The target is the molybdopterin synthase sulfur carrier subunit from Alteromonadaceae: MKITIKTFAQTREITKTPSLELDVEEKATVASVMAKLQERDENWSLALDTSVLTACNHQLCEKDMVLCDGDEVAFFPPVTGG

The starting binder is a nanobody: EVQLLESGGGEVQPGGSLRLSCAASGFTFSSYAMSWYRQAPGKQREWVSVIYTLGSTEYAESVKGRFTISRDNAKNTLYLQMSSLRAEDTAVYYCAKLDFDVSDDYLNLEIYWGQGTLVTVKP

Predicted complex (target, then binder):
């Protein structure tokens, strides 16, 4: 199945990848997608090795959430807001 | 208007326990992830824990195993049960509503803060 990955803030700066499409196994979770992305290169490994929050389809979501085809997953640090 | 009112802070000895509460109003509490942050004197505010709308939880490594976040959606209340407290846990603790919108090109993250409650762990 295909999903869209988005990155923001420091995660975007480290990966240099604002967006990408990713082919994943059926019933992939956010956690399994993170593991796959960390194998992509050292920038992704560094970016996701720190604490990051995730959003799925515009809503904050847990790492054990099972994804569906066409889902959008965003990664960003748990930074303080203004 | 979003309002978050923390309570339950105080002085405690090392190894002691406290339970923090946050009364929430002005929004549909059950529809949002809620979080605790803390700010020690002279340091930046740091994330402590989050609880998602379906009840799943995550913790900063420094508090994992010692702190438990929970929520009561019927009472619009967020909790933080703290145990095995240490001197480094001394901080003002803030309840936070995490409100953000992710579009194709933008992340618009707004965090709404309470006034904070002071936790002091004395030697």
């Amino acid at each position: 199945m295909k999903i869209t990955i988005k990155t923001f803030a420091q995660t975007r700066e480290i990966t240099k990848t604002p967006s990408l499409e990713l082919d994943v196994e059926e019933k992939a979770t956010v956690a399994s997608v993170m593991a796959k992305l960390q194998e992509r290169d050292e920038n992704w490994s560094l970016a996701l090795d720190t604490s990051v929050l995730t959003a799925c389809n515009h809503q904050l979501c847990e790492k054990d959430m099972v994804l569906c085809d066409g889902d959008e997953v965003a990664f960003f640090p748990p930074v303080t807001g203004g | 208007e979003v309002q978050l009112l923390e309570s339950g802070g105080g002085e405690v000895q090392p190894g002691g326990s406290l339970r923090l509460s946050c009364a929430a109003s002005g929004f549909t509490f059950s529809s949002y992830a809620m979080s605790w942050y803390r700010q020690a004197p002279g340091k930046q505010r740091e994330w402590v824990s989050v609880i998602y709308t379906l009840g799943s939880t995550e913790y900063a490594e420094s508090v994992k195993g010692r702190f438990t976040i929970s929520r009561d959606n019927a009472k619009n209340t967020l909790y933080l049960q703290m145990s095995s407290l240490r001197a480094e846990d001394t901080a003002v603790y803030y309840c936070a509503k995490l409100d953000f919108d992710v579009s194709d090109d933008y992340l618009n993250l707004e965090i709404y803060w309470g006034q904070g409650t002071l936790v002091t762990v004395k030697p």

The target site combines nonpolar strand residues, including F8, L53 and F76, with loops spanning H58 to K63 and P77 to G81. Numbering runs sequentially along each chain, not by an antibody scheme, and all edits are to the binder. Every structure and binding effect here is computed rather than measured.

Q: Binder Y52 rests against target L60, C61 and E62, binder L98 meets target L60, and binder S103 grazes target F8 and H58. If Y52R+L98I+S103L were made, would binding suffer?

A: Yes, predicted binding suffers. The variant has no reliable pose, so contacts cannot show which edit is responsible.

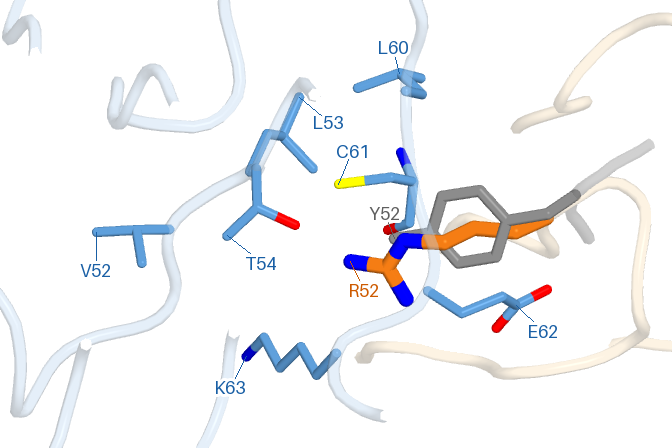
Y52R near target L60, C61 and E62, with the old side chain gray, the new one orange and target residues blue. Here and below, any dashes link polar atoms that lie close in one sampled model; the discussion ignores those that don't recur across predictions.

Q: A33 in CDR1 touches target L60, while L107 in CDR3 lies against target F8 and F76. What does A33Y+L107F do to the strength of the complex?

A: It is predicted to weaken it. No dependable pose emerges, though the larger rings may crowd their neighbors.

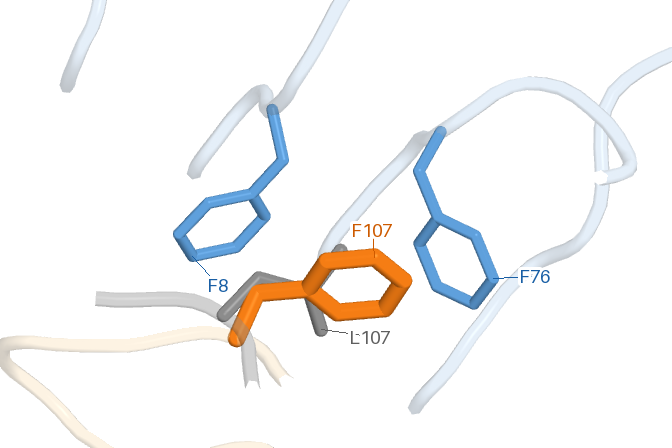
L107F beside target F8 and F76.

Q: Binder Y52 covers target L60 to E62, and binder D105 brushes target F8 and R12. Does Y52G+D105Y bind less well than the best design so far?

A: Yes, less well in the prediction. Its placement is uncertain, but glycine plausibly forfeits the packing of the tyrosine ring.

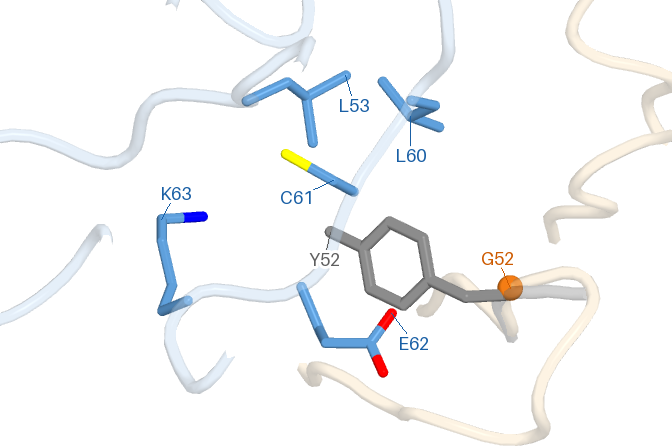
Y52G laid onto the earlier design's pose, near target L60, C61 and E62.

Q: V102 in CDR3 contacts target F8 and H58, with a backbone hydrogen bond to the latter. Is V102N likely to make the binder stickier?

A: No, predicted binding is about unchanged, and the edit is not kept. Asparagine preserves those contacts and adds a hydrogen bond to target E72, which perhaps only repays the cost of taking an amide out of water.

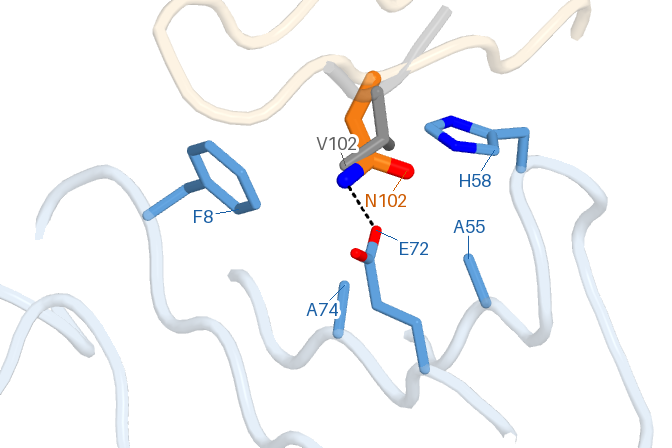
V102N among target F8, H58 and E72.

Q: Binder A33 sits against target L60, and binder E58 forms a salt bridge with target K63. If A33W+E58W were made, would binding suffer?

A: Yes, it is expected to suffer, and no pose is trustworthy. Both large rings tried at position 33 accompany a loss, suggesting limited room, though neither is tested alone.

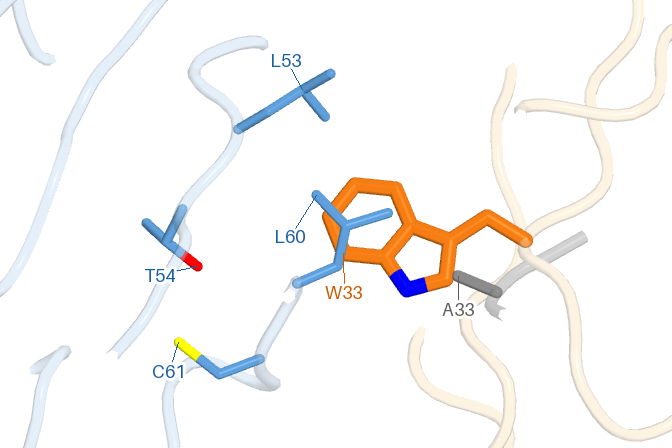
A33W near target L53, T54, L60 and C61.

Q: Binder Y52 leans on target L60 to E62, while binder D105 and Y106 skim target F8, the former also target R12. What does Y52R+D105G+Y106R do to the complex?

A: It weakens the modelled complex. Without a credible pose, the cause stays open.

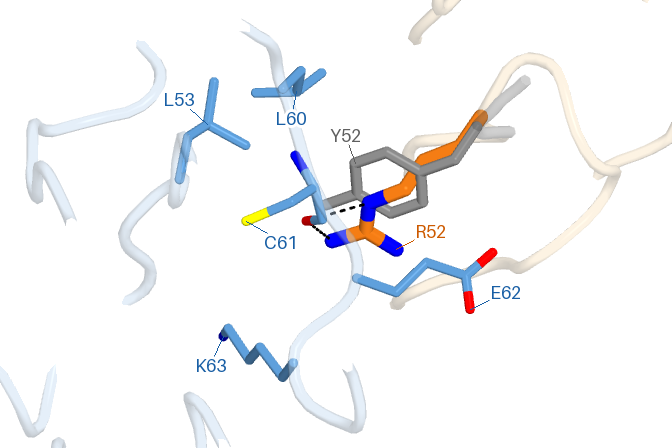
Y52R beside target L53 and L60 to K63.

Q: Binder Y52 and F100 share target L60, and F100 also reaches target A55 and F76. Does Y52N+F100R bind less well than the best design so far?

A: Yes, predicted binding falls, so the starting design stays. The pose is unresolved, but burying arginine's charge in this nonpolar patch could be costly, as could losing the tyrosine.

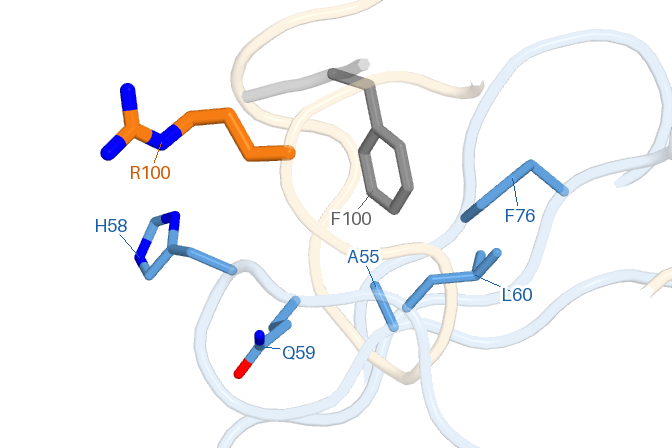
F100R laid onto the earlier design's pose, near target A55, L60 and F76.

Q: Binder E58 pairs with target K63, binder F100 contacts target A55, L60 and F76, and binder Y106 grazes target F8. Is E58T+F100L+Y106R likely to make the binder stickier?

A: Yes, it is predicted to be stickier and becomes the best design so far. T58 gives up the salt bridge, L100 meets target Q59, L60 and F76, and R106 stays peripheral. The pose shifts, and binder L54 gains a backbone hydrogen bond to target E62. Smaller side chains may let the binder settle differently, but no single edit can take the credit.

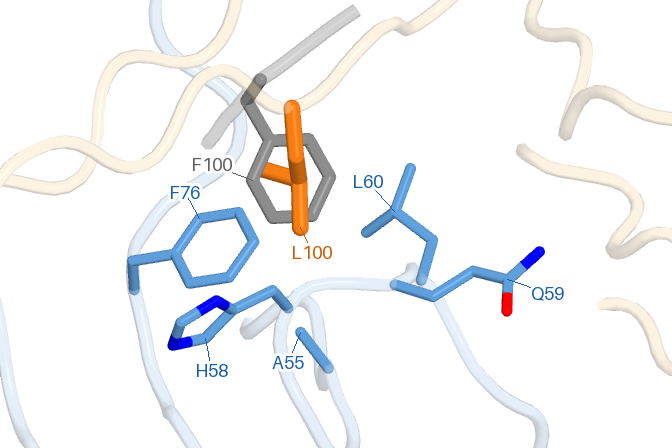
F100L among target Q59, L60 and F76.

Q: Binder Y52 still covers target L60 to E62, and binder D105 now forms a salt bridge with target K6. If Y52Q+D105V were made, would binding suffer?

A: Yes, predicted binding suffers badly. No reliable pose remains, possibly because ring packing and a charge pair disappear together.

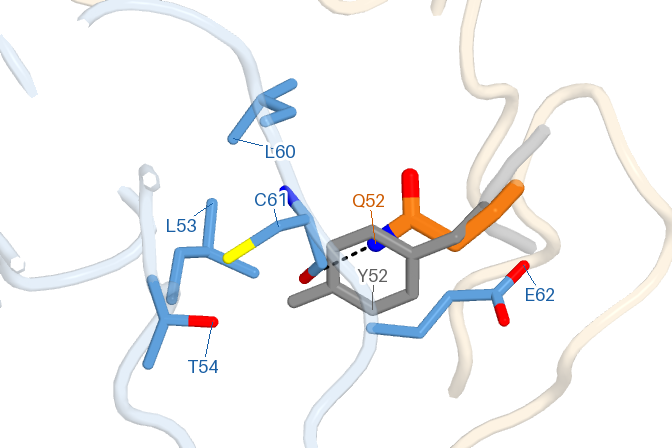
Y52Q near target T54, L60, C61 and E62.

Q: Binder V102 now rests only against target H58. What does V102I do to the strength of the complex?

A: It strengthens the modelled complex and is carried forward. Isoleucine reaches target F8 as well as H58 and makes a backbone hydrogen bond to the latter, although binder L109 loses its contact with target F76. The extra carbon probably fills a small gap.

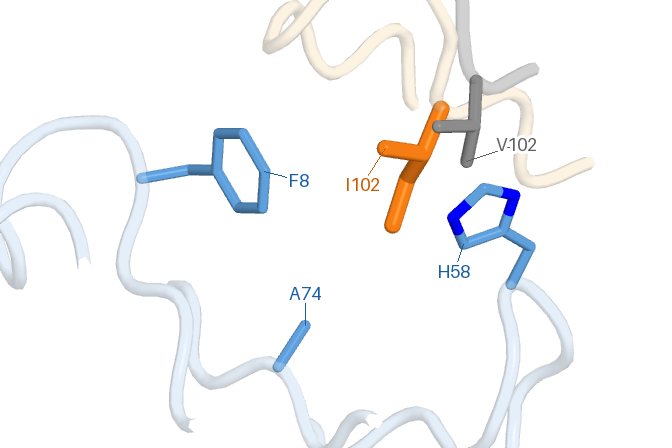
V102I beside target F8, H58 and A74.

Q: S56 in CDR2 touches target E62 and makes a backbone hydrogen bond to it. Does S56G bind less well than the best design so far?

A: No, it is predicted to bind far better, and is kept. The backbone bond survives and binder Y52 gains a hydrogen bond to target T54, while binder I111 leaves target T80. Glycine's small size and backbone freedom may help CDR2 seat itself.

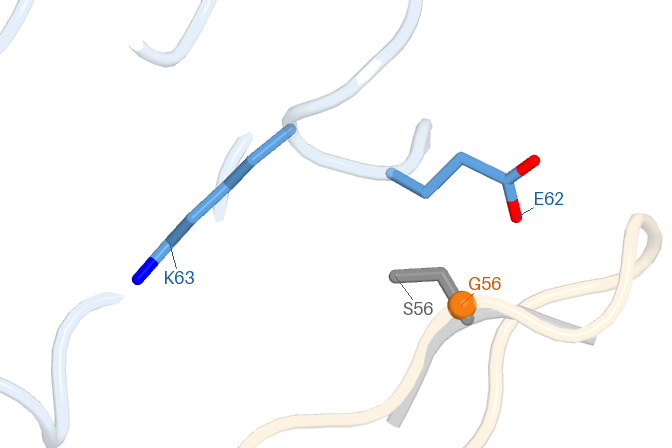
S56G beside target E62 and K63.

Q: Binder G56 has a backbone hydrogen bond to target E62, while binder Y59 and I111 lightly touch target T50 and P78, respectively. Is G56Y+Y59D+I111Q likely to make the binder stickier?

A: No, it is expected to be far less sticky. Y56 lies against target E62 and K63 without the backbone bond, D59 and Q111 make no lasting contact, and binder Y52 loses its bond to target T54. Bulk at 56 may unseat the loop, though the other edits could contribute.

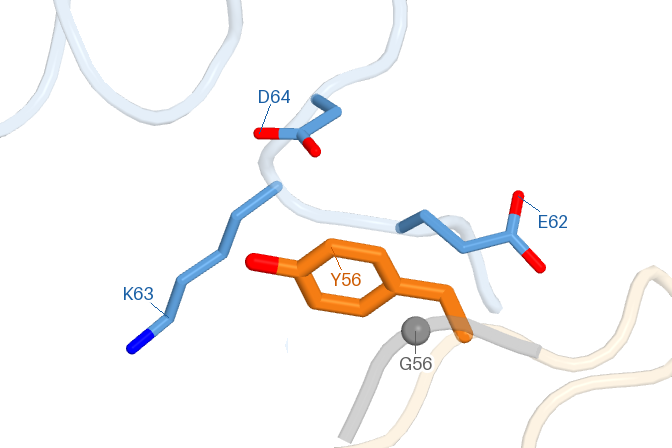
G56Y near target E62, K63 and D64.

Q: Binder G55 just brushes target E62, and binder S103 has no consistent contact. If G55N+S103P were made, would binding suffer?

A: No, predicted binding improves, and both edits are kept. Neither new residue adds a contact. Elsewhere, binder L98 gains target L53, binder D105 switches its salt bridge from target R12 to K6, and binder I102 loses its backbone bond to target H58. Loop shape is a plausible cause, perhaps through proline stiffening CDR3.

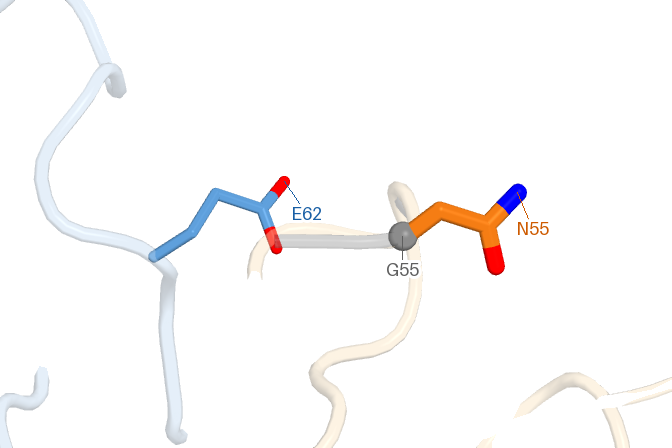
G55N beside target E62.

Q: Binder T58 contacts target K63, binder I102 meets target F8 and H58, and binder P103 has no steady partner. What does T58E+I102V+P103S do to the complex?

A: It greatly weakens the predicted complex. E58 regains its salt bridge, but V102 loses target F8, and binder W47, Y52 and L98 lose contacts with target T50, T54 and L53, respectively. The charge pair apparently cannot make up for a looser overall fit.

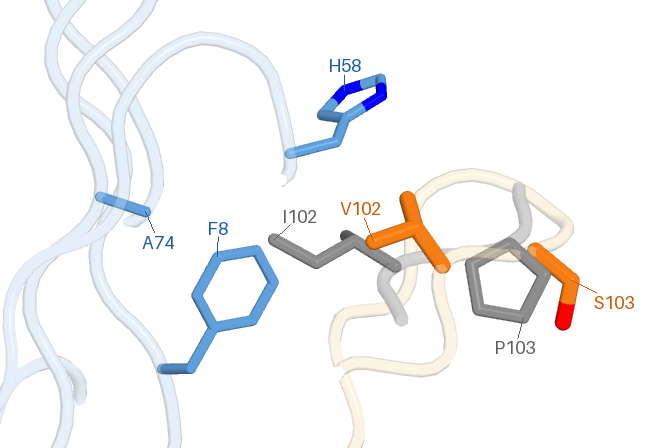
I102V+P103S near target F8, H58 and A74.

Q: Binder L107 nestles against target F8 and F76. Does L107Y bind less well than the best design so far?

A: Yes, less well as computed. Tyrosine keeps both contacts, adds target A55, H58 and A74, and hydrogen bonds to target E72. However, binder I102 loses target F8, and binder L109 replaces L98 against target L53. The ring may displace useful neighbors, which would also fit the round containing L107F.

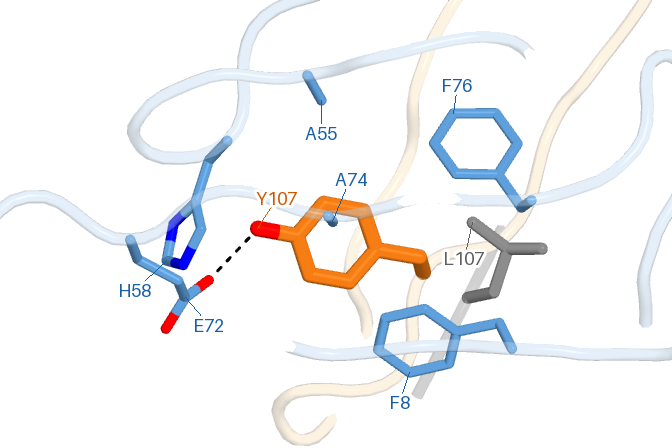
L107Y among target F8, H58, E72 and F76.

Q: Binder R106 only skims target F8. Is R106M likely to make the binder stickier?

A: No, predicted binding is about the same, so arginine stays. Methionine makes the same glancing contact, suggesting that this side chain contributes little.

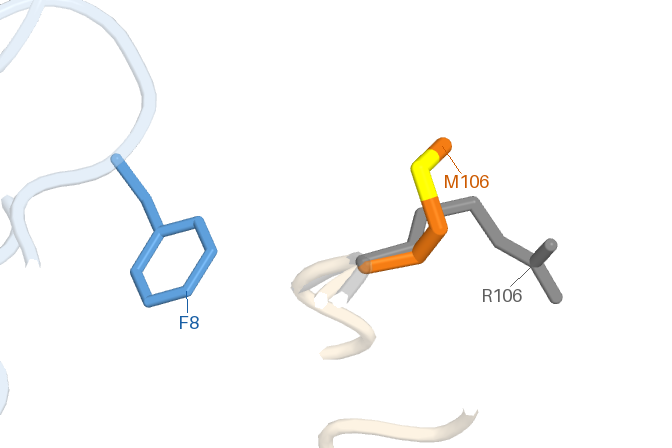
R106M beside target F8.

The best design overall carries G55N+S56G+E58T+F100L+V102I+S103P+Y106R and is predicted to bind far better than the start, with a confidently modelled interface: EVQLLESGGGEVQPGGSLRLSCAASGFTFSSYAMSWYRQAPGKQREWVSVIYTLNGTTYAESVKGRFTISRDNAKNTLYLQMSSLRAEDTAVYYCAKLDLDIPDDRLNLEIYWGQGTLVTVKP

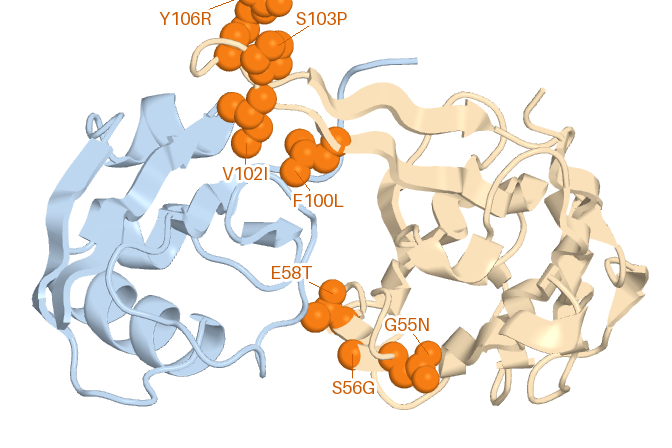
The final complex, with the target pale blue, the binder pale orange and side chains that differ from the start as orange spheres.

The predictions favor medium-sized aliphatic side chains in CDR3: L98 on target L53 and L60, L100 on target L60 and F76, I102 on target F8 and H58, and L107 on target F8 and F76. Nearby, acidic D105 pairs with target K6, while framework aromatics Y37 and W47 hold target P78.

In CDR2, they favor glycine at 56 and tyrosine at 52, which covers target L60 to E62 and hydrogen bonds to the backbone of target T54. Binder L54 adds a backbone bond to target E62. Binder N55, T58, L100 and P103 are supported only as parts of combined edits, and position 106 accepts arginine or methionine.

They disfavor an aromatic ring at 107 and, on evidence from combined edits only, replacing Y52, adding bulk at 33 or 56, or placing arginine at 100. An added hydrogen bond or salt bridge does not by itself promise better predicted binding, especially when the surrounding packing loosens.